The binder covers a patch of a bacterial polymerase beta nucleotidyltransferase domain-containing protein, where a largely hydrophobic helix face lies beside a short strand and loops bearing acidic side chains.

Target sequence: MERFLRERIVETLRARLPGLLSIYAFGSRIAGTEGPGSDLDLAVLVEGYADPWELFDLAGVLADLAGIPVDLLDLRAASTVMQYQVLTRSQCWWARDLRARLFEAAVLSEKTALDEARAGLLADIERRGMVYGR

Starting binder, a 94-residue minibinder: SYREKLRRLAERVRRAMAELRRVAPGEAHSLMMALEALLRMIERYLEADARGEIAYGMTGEEFLAFAESLGDAAFRRYEAFLPRHRARERLRRQ

Predicted complex (target, then binder):
């Protein structure tokens, strides 16, 4: 049932959004904390930016299809904080190719760069005194 | 005039956006983006109109009809969203 609905949502988004690169489901329904009337929260990544009116119309189309409220977010247009929260707390329902993975890496790189800088120091210590860390 | 009607529509859009931010922050992203896009289009049109220019290739009456059509769609969604959200909030408090 959920798999069939997910497939129909993905199919609809791919047909209607030119340059679609990826689809993410996030929010309370993915975290398992949803209540009555909770939205299905979806984020899309496209080449460039999505047309706000197309996303508005699609949210209505998907809500009719799913029988629950749907909200769509243009991931590239979202704040850096929102992008990070979505990408760390979502399920990827579809991705076209590596461009989606590259976008994810870029968004995560600020935190990852900090973690890698610390890990690089710790790796130097490990090579000399042999302790693994991140 | 179409100018007055456009200004009133922009005011109505601004009020809806402000209420959404206050009542349901971080929700209704597609509706908020649509309202914001409509507001920017109206503002651009009126700025061009004040300079004697025609934006978007539409006369004032044509643009008004177009903007009102988009507004009607957005406000139908807005008016459906708020009562549903308020009902959800009452249940959460109880």
């Amino acid at each position: 049932m959920e798999r069939f609905l997910r497939e129909r949502i993905v199919e609809t988004l791919r047909a209607r959004l030119p340059g679609l690169l990826s689809i993410y489901a996030f929010g309370s329904r993915i975290a398992g904390t949803e209540g009555p009337g909770s939205d299905l929260d979806l984020a899309v990544l496209v080449e460039g930016y999505a047309d706000p009116w197309e996303l508005f119309d699609l949210a209505g189309v998907l809500a009719d299809l799913a029988g629950i409220p749907v909200d769509l977010l243009d991931l590239r247009a979202a704040s850096t904080v929102m992008q990070y929260q979505v990408l760390t707390r979502s399920q990827c329902w579809w991705a076209r190719d590596l461009r989606a993975r590259l976008f994810e890496a870029a968004v995560l790189s600020e935190k990852t760069a900090l973690d890698e800088a610390r890990a690089g120091l710790l790796a130097d210590i490990e090579r000399r005194g042999m302790v693994y860390g991140r | 005039s179409y100018r007055e009607k456009l200004r009133r529509l922009a005011e109505r859009v601004r009020r809806a956006m402000a209420e959404l931010r206050r009542v349901a922050p971080g929700e209704a992203h597609s509706l908020m983006m649509a309202l914001e896009a409509l507001l920017r289009m109206i503002e651009r049109y009126l700025e061009a109109d004040a300079r004697g220019e025609i934006a978007y290739g539409m006369t004032g009456e044509e643009f008004l009809a177009f903007a009102e059509s988009l507004g009607d769609a957005a406000f139908r969604r807005y008016e459906a969203f708020l009562p549903r959200h308020r009902a959800r909030e009452r249940l959460r408090r109880q």

All structures here are predictions, and each effect on binding is judged from the computed interface rather than measured. Substitutions are always in the binder, and target residues are identified as such. Each design is compared with the baseline, the best design so far, which at first is the starting binder.

## Design 1

Q: What happens with glutamate in place of Arg8 and tyrosine in place of Arg40?

A: The pair is predicted to be strongly deleterious. No reliable binding pose emerges. Neither arginine, in the first and second helices respectively, steadily touches the target, so contacts do not explain the result.

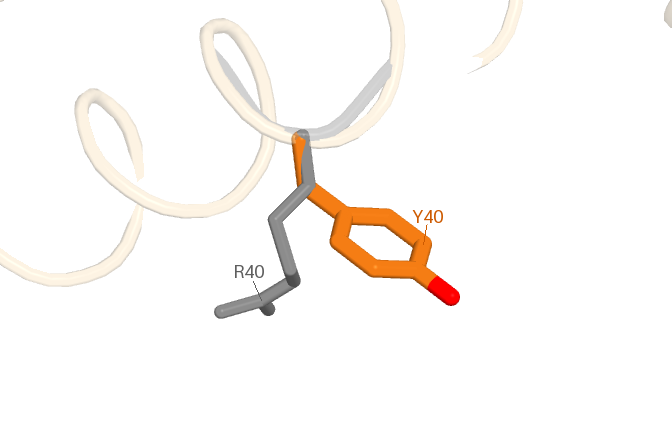
Tyrosine in place of Arg40, overlaid on the baseline pose, with the old side chain gray, the new one orange and no target residue (blue elsewhere) near enough to draw. Here and below, any dashes link polar atoms that lie close in one sampled model; only those that persist from model to model count as bonds in the text.

## Design 2

Q: How does the binder fare with tyrosine in place of both Met33 and Leu70?

A: A strongly deleterious effect is predicted, with no dependable pose. In the baseline, Met33 in the second helix grazes target Pro52, and Leu70 in the third packs against target Trp53. Either aromatic ring may be too bulky here.

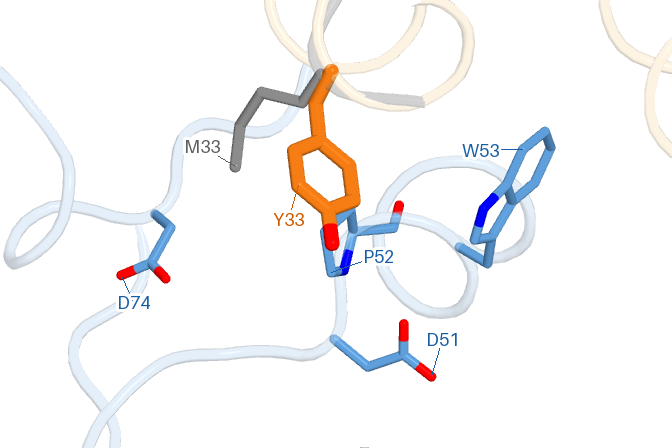
Tyrosine in place of Met33, overlaid on the baseline pose, near target Pro52 and Trp53.

## Design 3

Q: What about valine in place of Ala73 and leucine in place of Arg88?

A: These third-helix substitutions are predicted to be highly deleterious, leaving the pose uncertain. Ala73 only brushes target Phe56, and Arg88 skims the target's Pro36–Ser38 loop. Such light contacts offer little explanation.

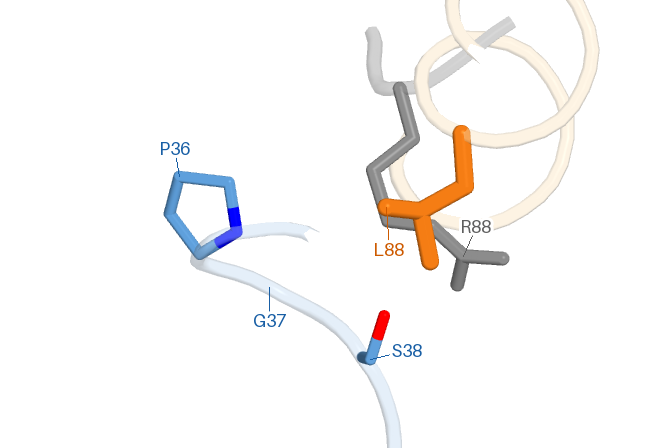
Leucine in place of Arg88, beside target Pro36, Gly37 and Ser38.

## Design 4

Q: What follows from valine in place of Met33 and serine in place of Leu70?

A: The prediction is strongly deleterious, and the binder finds no convincing placement. Small, polar serine probably cannot match leucine's packing on target Trp53. Valine, near target Pro52, is also a poor helix former.

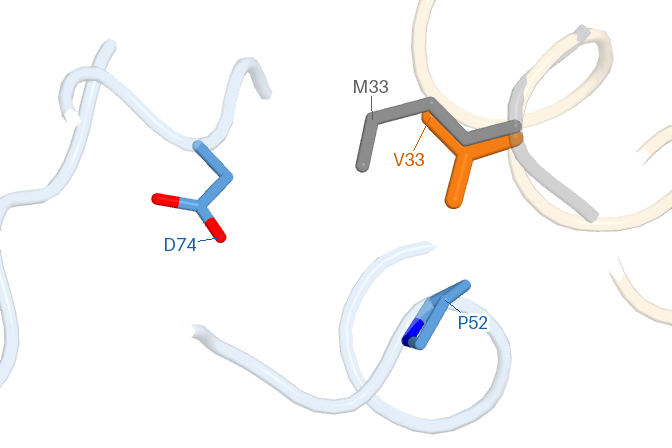
Valine in place of Met33, overlaid on the baseline pose, with target Pro52 and Asp74.

## Design 5

Q: What is the effect of arginine in place of Glu27 and valine in place of Leu38?

A: It is predicted to be severely deleterious. Loop residue Glu27 lies at the fringe of target Asp71, where a positive charge might seem welcome, yet no reliable pose results. Shortening Leu38, which packs on target Trp53, could be responsible, but the two effects cannot be separated.

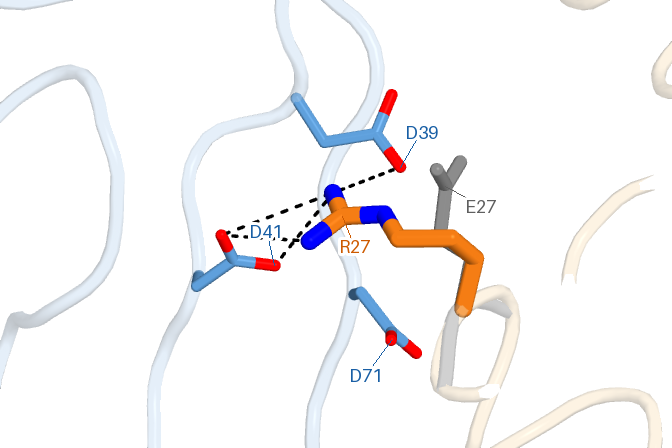
Arginine in place of Glu27, near target Asp39, Asp41 and Asp71.

## Design 6

Q: How do glycine in place of Met33 and glutamate in place of Arg76 perform?

A: Together they are predicted to be strongly beneficial, and both enter the baseline. Gly33 grazes target Pro52 as methionine did, and position 76 has no steady target contact before or after. Elsewhere, binder Ser30 gains packing on target Leu72, while binder Leu38 loses its packing on target Trp53. Removing a side chain may let the second helix settle against the target strand, though the charge reversal could also contribute.

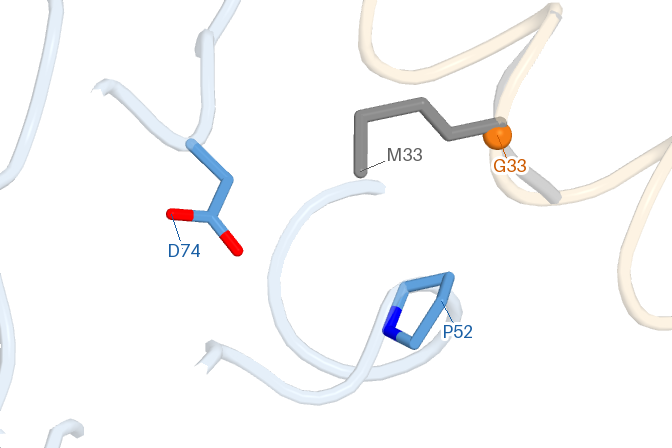
Glycine in place of Met33, with target Pro52 and Asp74.

## Design 7

Q: What comes of methionine in place of Leu31 and serine in place of Ala34?

A: The combination is predicted to be strongly deleterious, with no trustworthy pose. Leu31 only brushes target Phe56, but Ala34, also in the second helix, packs on both Trp53 and Phe56 of the target. A hydroxyl may sit poorly against those rings.

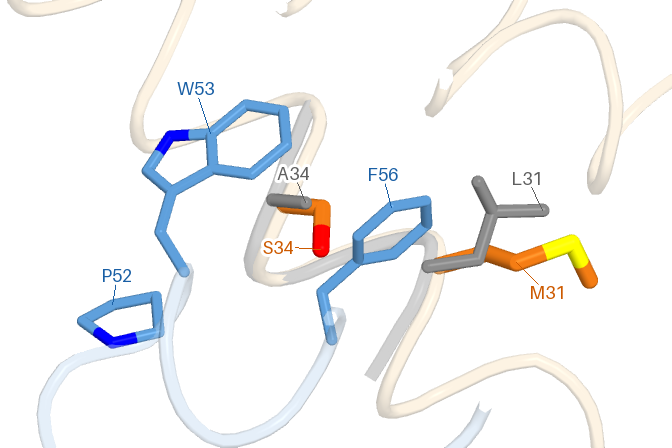
Serine in place of Ala34 and methionine in place of Leu31, overlaid on the baseline pose, near target Trp53 and Phe56.

## Design 8

Q: What happens with histidine in place of Ala28 and isoleucine in place of Arg88?

A: The predicted effect is highly deleterious. Loop position 28 keeps its backbone hydrogen bond to target Asp71. However, Ile88 loses the packing that arginine makes on target Gly37 in this baseline, and binder Arg84 slips off target Pro69. The shorter side chain may loosen this end of the third helix.

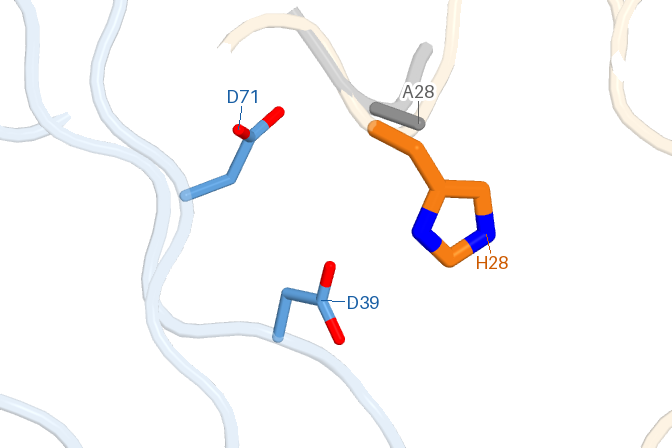
Histidine in place of Ala28, near target Asp39 and Asp71.

## Design 9

Q: How does the binder respond to proline in place of Ala73 and valine in place of Ala74?

A: The pair is predicted to be beneficial, and both substitutions are carried forward. Ala74 scarcely reaches target Trp53 and Phe56, whereas valine packs on both, and binder Leu38 regains its packing on target Trp53. Position 73 goes from packing on target Phe56 to grazing it. Valine filling space beside the rings is a plausible cause, although proline, which tends to bend helices, may play a part.

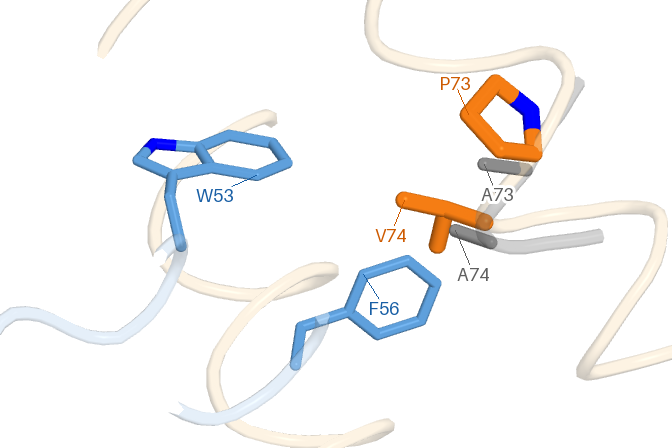
Valine in place of Ala74 and proline in place of Ala73, beside target Trp53 and Phe56.

## Design 10

Q: What about glutamine in place of Ala34 and arginine in place of Leu70?

A: A severely deleterious outcome is predicted, without a credible pose. Both original residues pack on target Trp53, and Ala34 also meets target Phe56. Long polar side chains probably fit this hydrophobic contact badly.

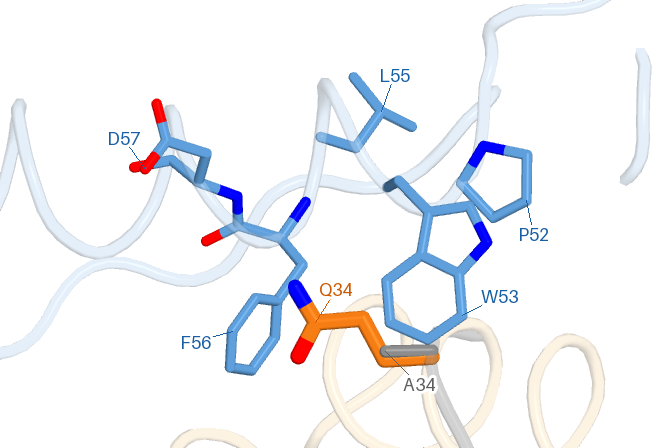
Glutamine in place of Ala34, overlaid on the baseline pose, near target Pro52, Trp53 and Phe56.

## Design 11

Q: What results from lysine in place of His29 and serine in place of Arg77?

A: This design is predicted to be strongly deleterious, and its pose is unresolved. His29, in the second helix, hydrogen bonds to target Asp71 and packs on it and on target Leu73. Arg77, in the third, packs on target Phe56 and hydrogen bonds to its backbone. Lysine lacks histidine's ring, and serine is likely too short to stand in for arginine.

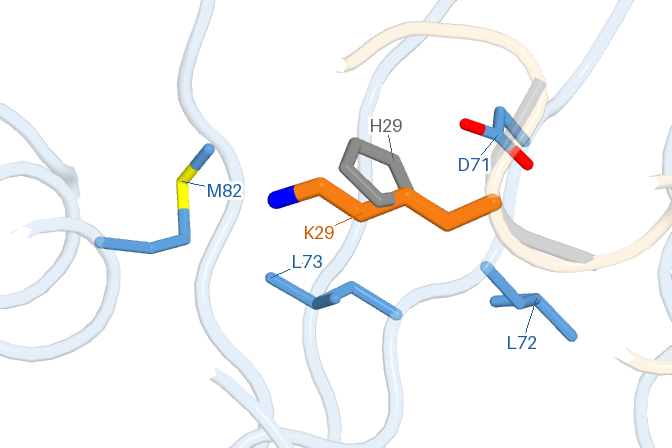
Lysine in place of His29, overlaid on the baseline pose, with target Asp71, Leu72, Leu73 and Met82.

## Design 12

Q: How do leucine in place of Ala34 and glutamate in place of Pro73 fare?

A: They are predicted to be highly deleterious, giving no reliable pose. Leucine is hydrophobic but may overfill the space alanine occupies against target Trp53 and Phe56. Glutamate also brings a charge to where proline grazes the latter ring.

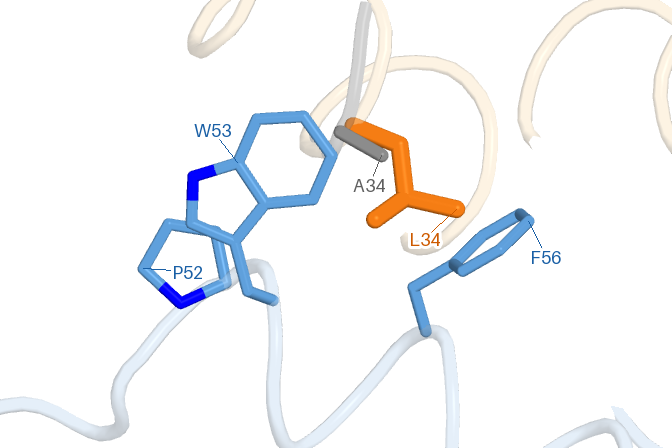
Leucine in place of Ala34, overlaid on the baseline pose, with target Pro52, Trp53 and Phe56.

## Design 13

Q: What is the effect of tryptophan in place of Ala37 and valine in place of Arg77?

A: The prediction is strongly deleterious, with the binder's placement uncertain. Ala37 in the second helix packs on target Pro52 and Trp53, perhaps leaving no room for tryptophan. Valine cannot supply arginine's side-chain hydrogen bond to the backbone of target Phe56.

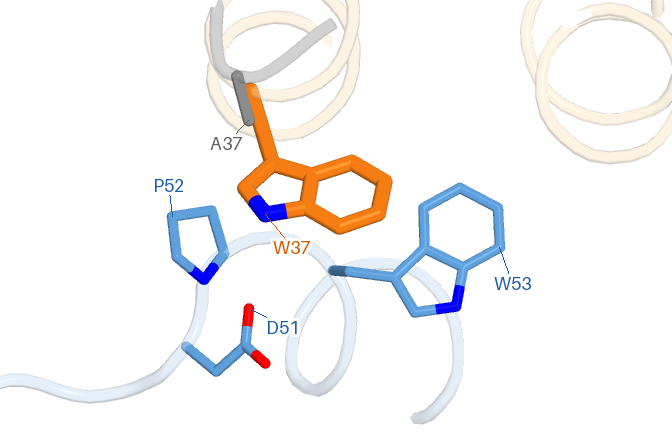
Tryptophan in place of Ala37, near target Asp51, Pro52 and Trp53.

## Design 14

Q: What follows from alanine in place of Leu70 and proline in place of Arg92?

A: These substitutions are predicted to be deleterious. Ala70 still packs on target Trp53, though presumably with less surface. Position 92 has no steady target contact either way, but binder Arg88 loses its packing on target Gly37, possibly because proline disturbs the end of the helix.

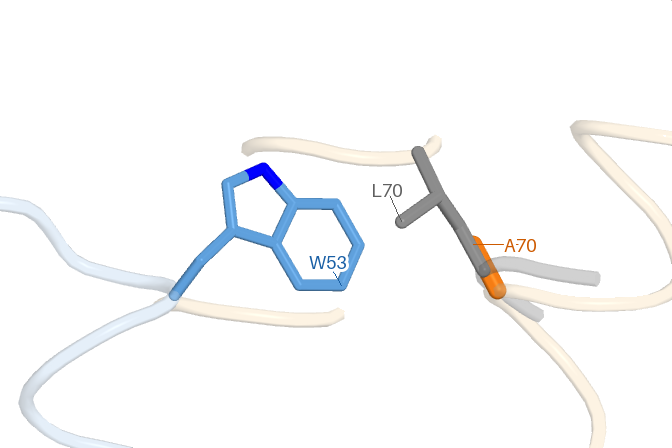
Alanine in place of Leu70, beside target Trp53.

## Design 15

Q: What happens with lysine in place of Ala28 and isoleucine in place of Arg77?

A: A strongly deleterious effect is predicted, and no dependable pose appears. Ala28 bonds to target Asp71 through its backbone, which lysine could in principle do too. Isoleucine, like serine and valine, lacks arginine's reach for hydrogen bonding to the backbone of target Phe56, making it the likelier cause.

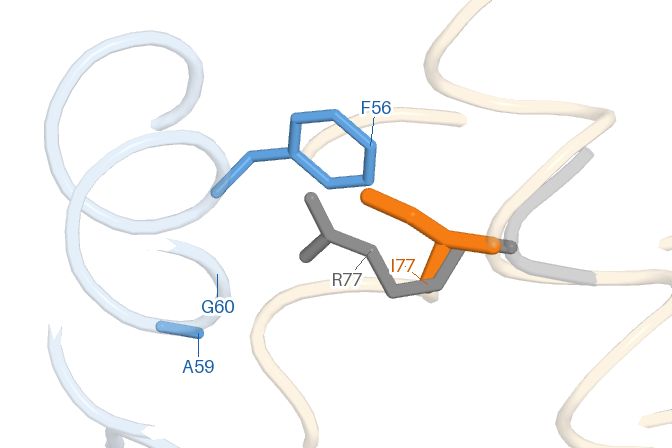
Isoleucine in place of Arg77, overlaid on the baseline pose, with target Phe56, Ala59 and Gly60.

## Design 16

Q: How does the binder fare with tyrosine in place of His29 and methionine in place of Gly33?

A: The pair is predicted to be highly deleterious. Tyr29 keeps the backbone hydrogen bond to target Asp71 but loses histidine's side-chain bond and packing there, resting instead on target Leu73 and Asp74. Met33, like glycine, only grazes target Pro52. Binder Ser30 also loses its backbone hydrogen bond to target Leu72, suggesting that the added bulk eases the helix off the strand.

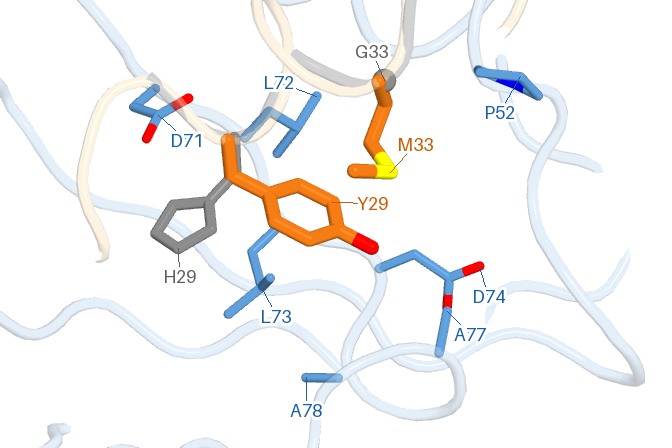
Tyrosine in place of His29 and methionine in place of Gly33, near target Pro52 and Asp71 through Asp74.

## Design 17

Q: What comes of alanine in place of Pro73 and leucine in place of Val74?

A: The outcome is predicted to be severely deleterious, with no convincing pose. Alanine at 73, beside target Phe56, is tolerated in earlier baselines. Suspicion therefore falls on leucine, which may be too large for valine's spot against target Trp53 and Phe56.

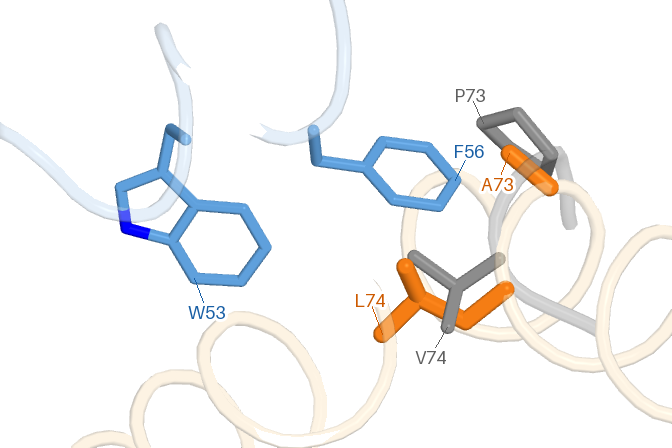
Leucine in place of Val74 and alanine in place of Pro73, beside target Trp53 and Phe56.

## What the target wants

The best overall is design 9, which carries Gly33, Pro73, Val74 and Glu76. Its modelled interface is confident, and the substitutions together are predicted to be strongly beneficial relative to the start.

Final sequence: SYREKLRRLAERVRRAMAELRRVAPGEAHSLMGALEALLRMIERYLEADARGEIAYGMTGEEFLAFAESLGDPVFERYEAFLPRHRARERLRRQ

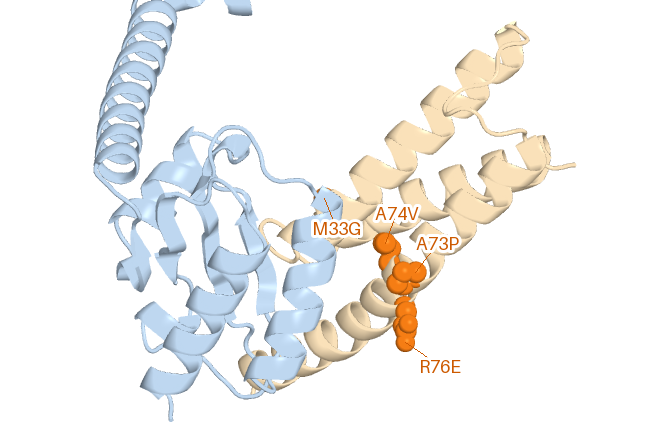
The final complex, with the target pale blue, the binder pale orange and side chains that differ from the start as orange spheres.

Because substitutions come in pairs, preferences at single positions are inferences. Around target Trp53 and Phe56, the predictions favor closely fitted hydrophobic side chains on the binder: alanine at 34 and 37, valine at 74, and Leu38, Met41 and Leu70 against the tryptophan.

At the target strand, they favor the backbone of binder Ala28, His29 and Ser30 hydrogen bonding to target Asp71, reinforced by the histidine and serine side chains, with Ser30 also meeting target Leu72. Glycine at nearby binder position 33 may allow that close approach.

They also favor three long arginines on the binder: Arg77 on target Phe56, Arg84 forming a salt bridge with target Asp39 and packing on target Pro69, and Arg88 on target Gly37 and Ser38.

The predictions disfavor polar or oversized side chains against the target's aromatic pair, bulk at binder position 33, replacing binder His29, and shortening binder Arg77 or Arg88.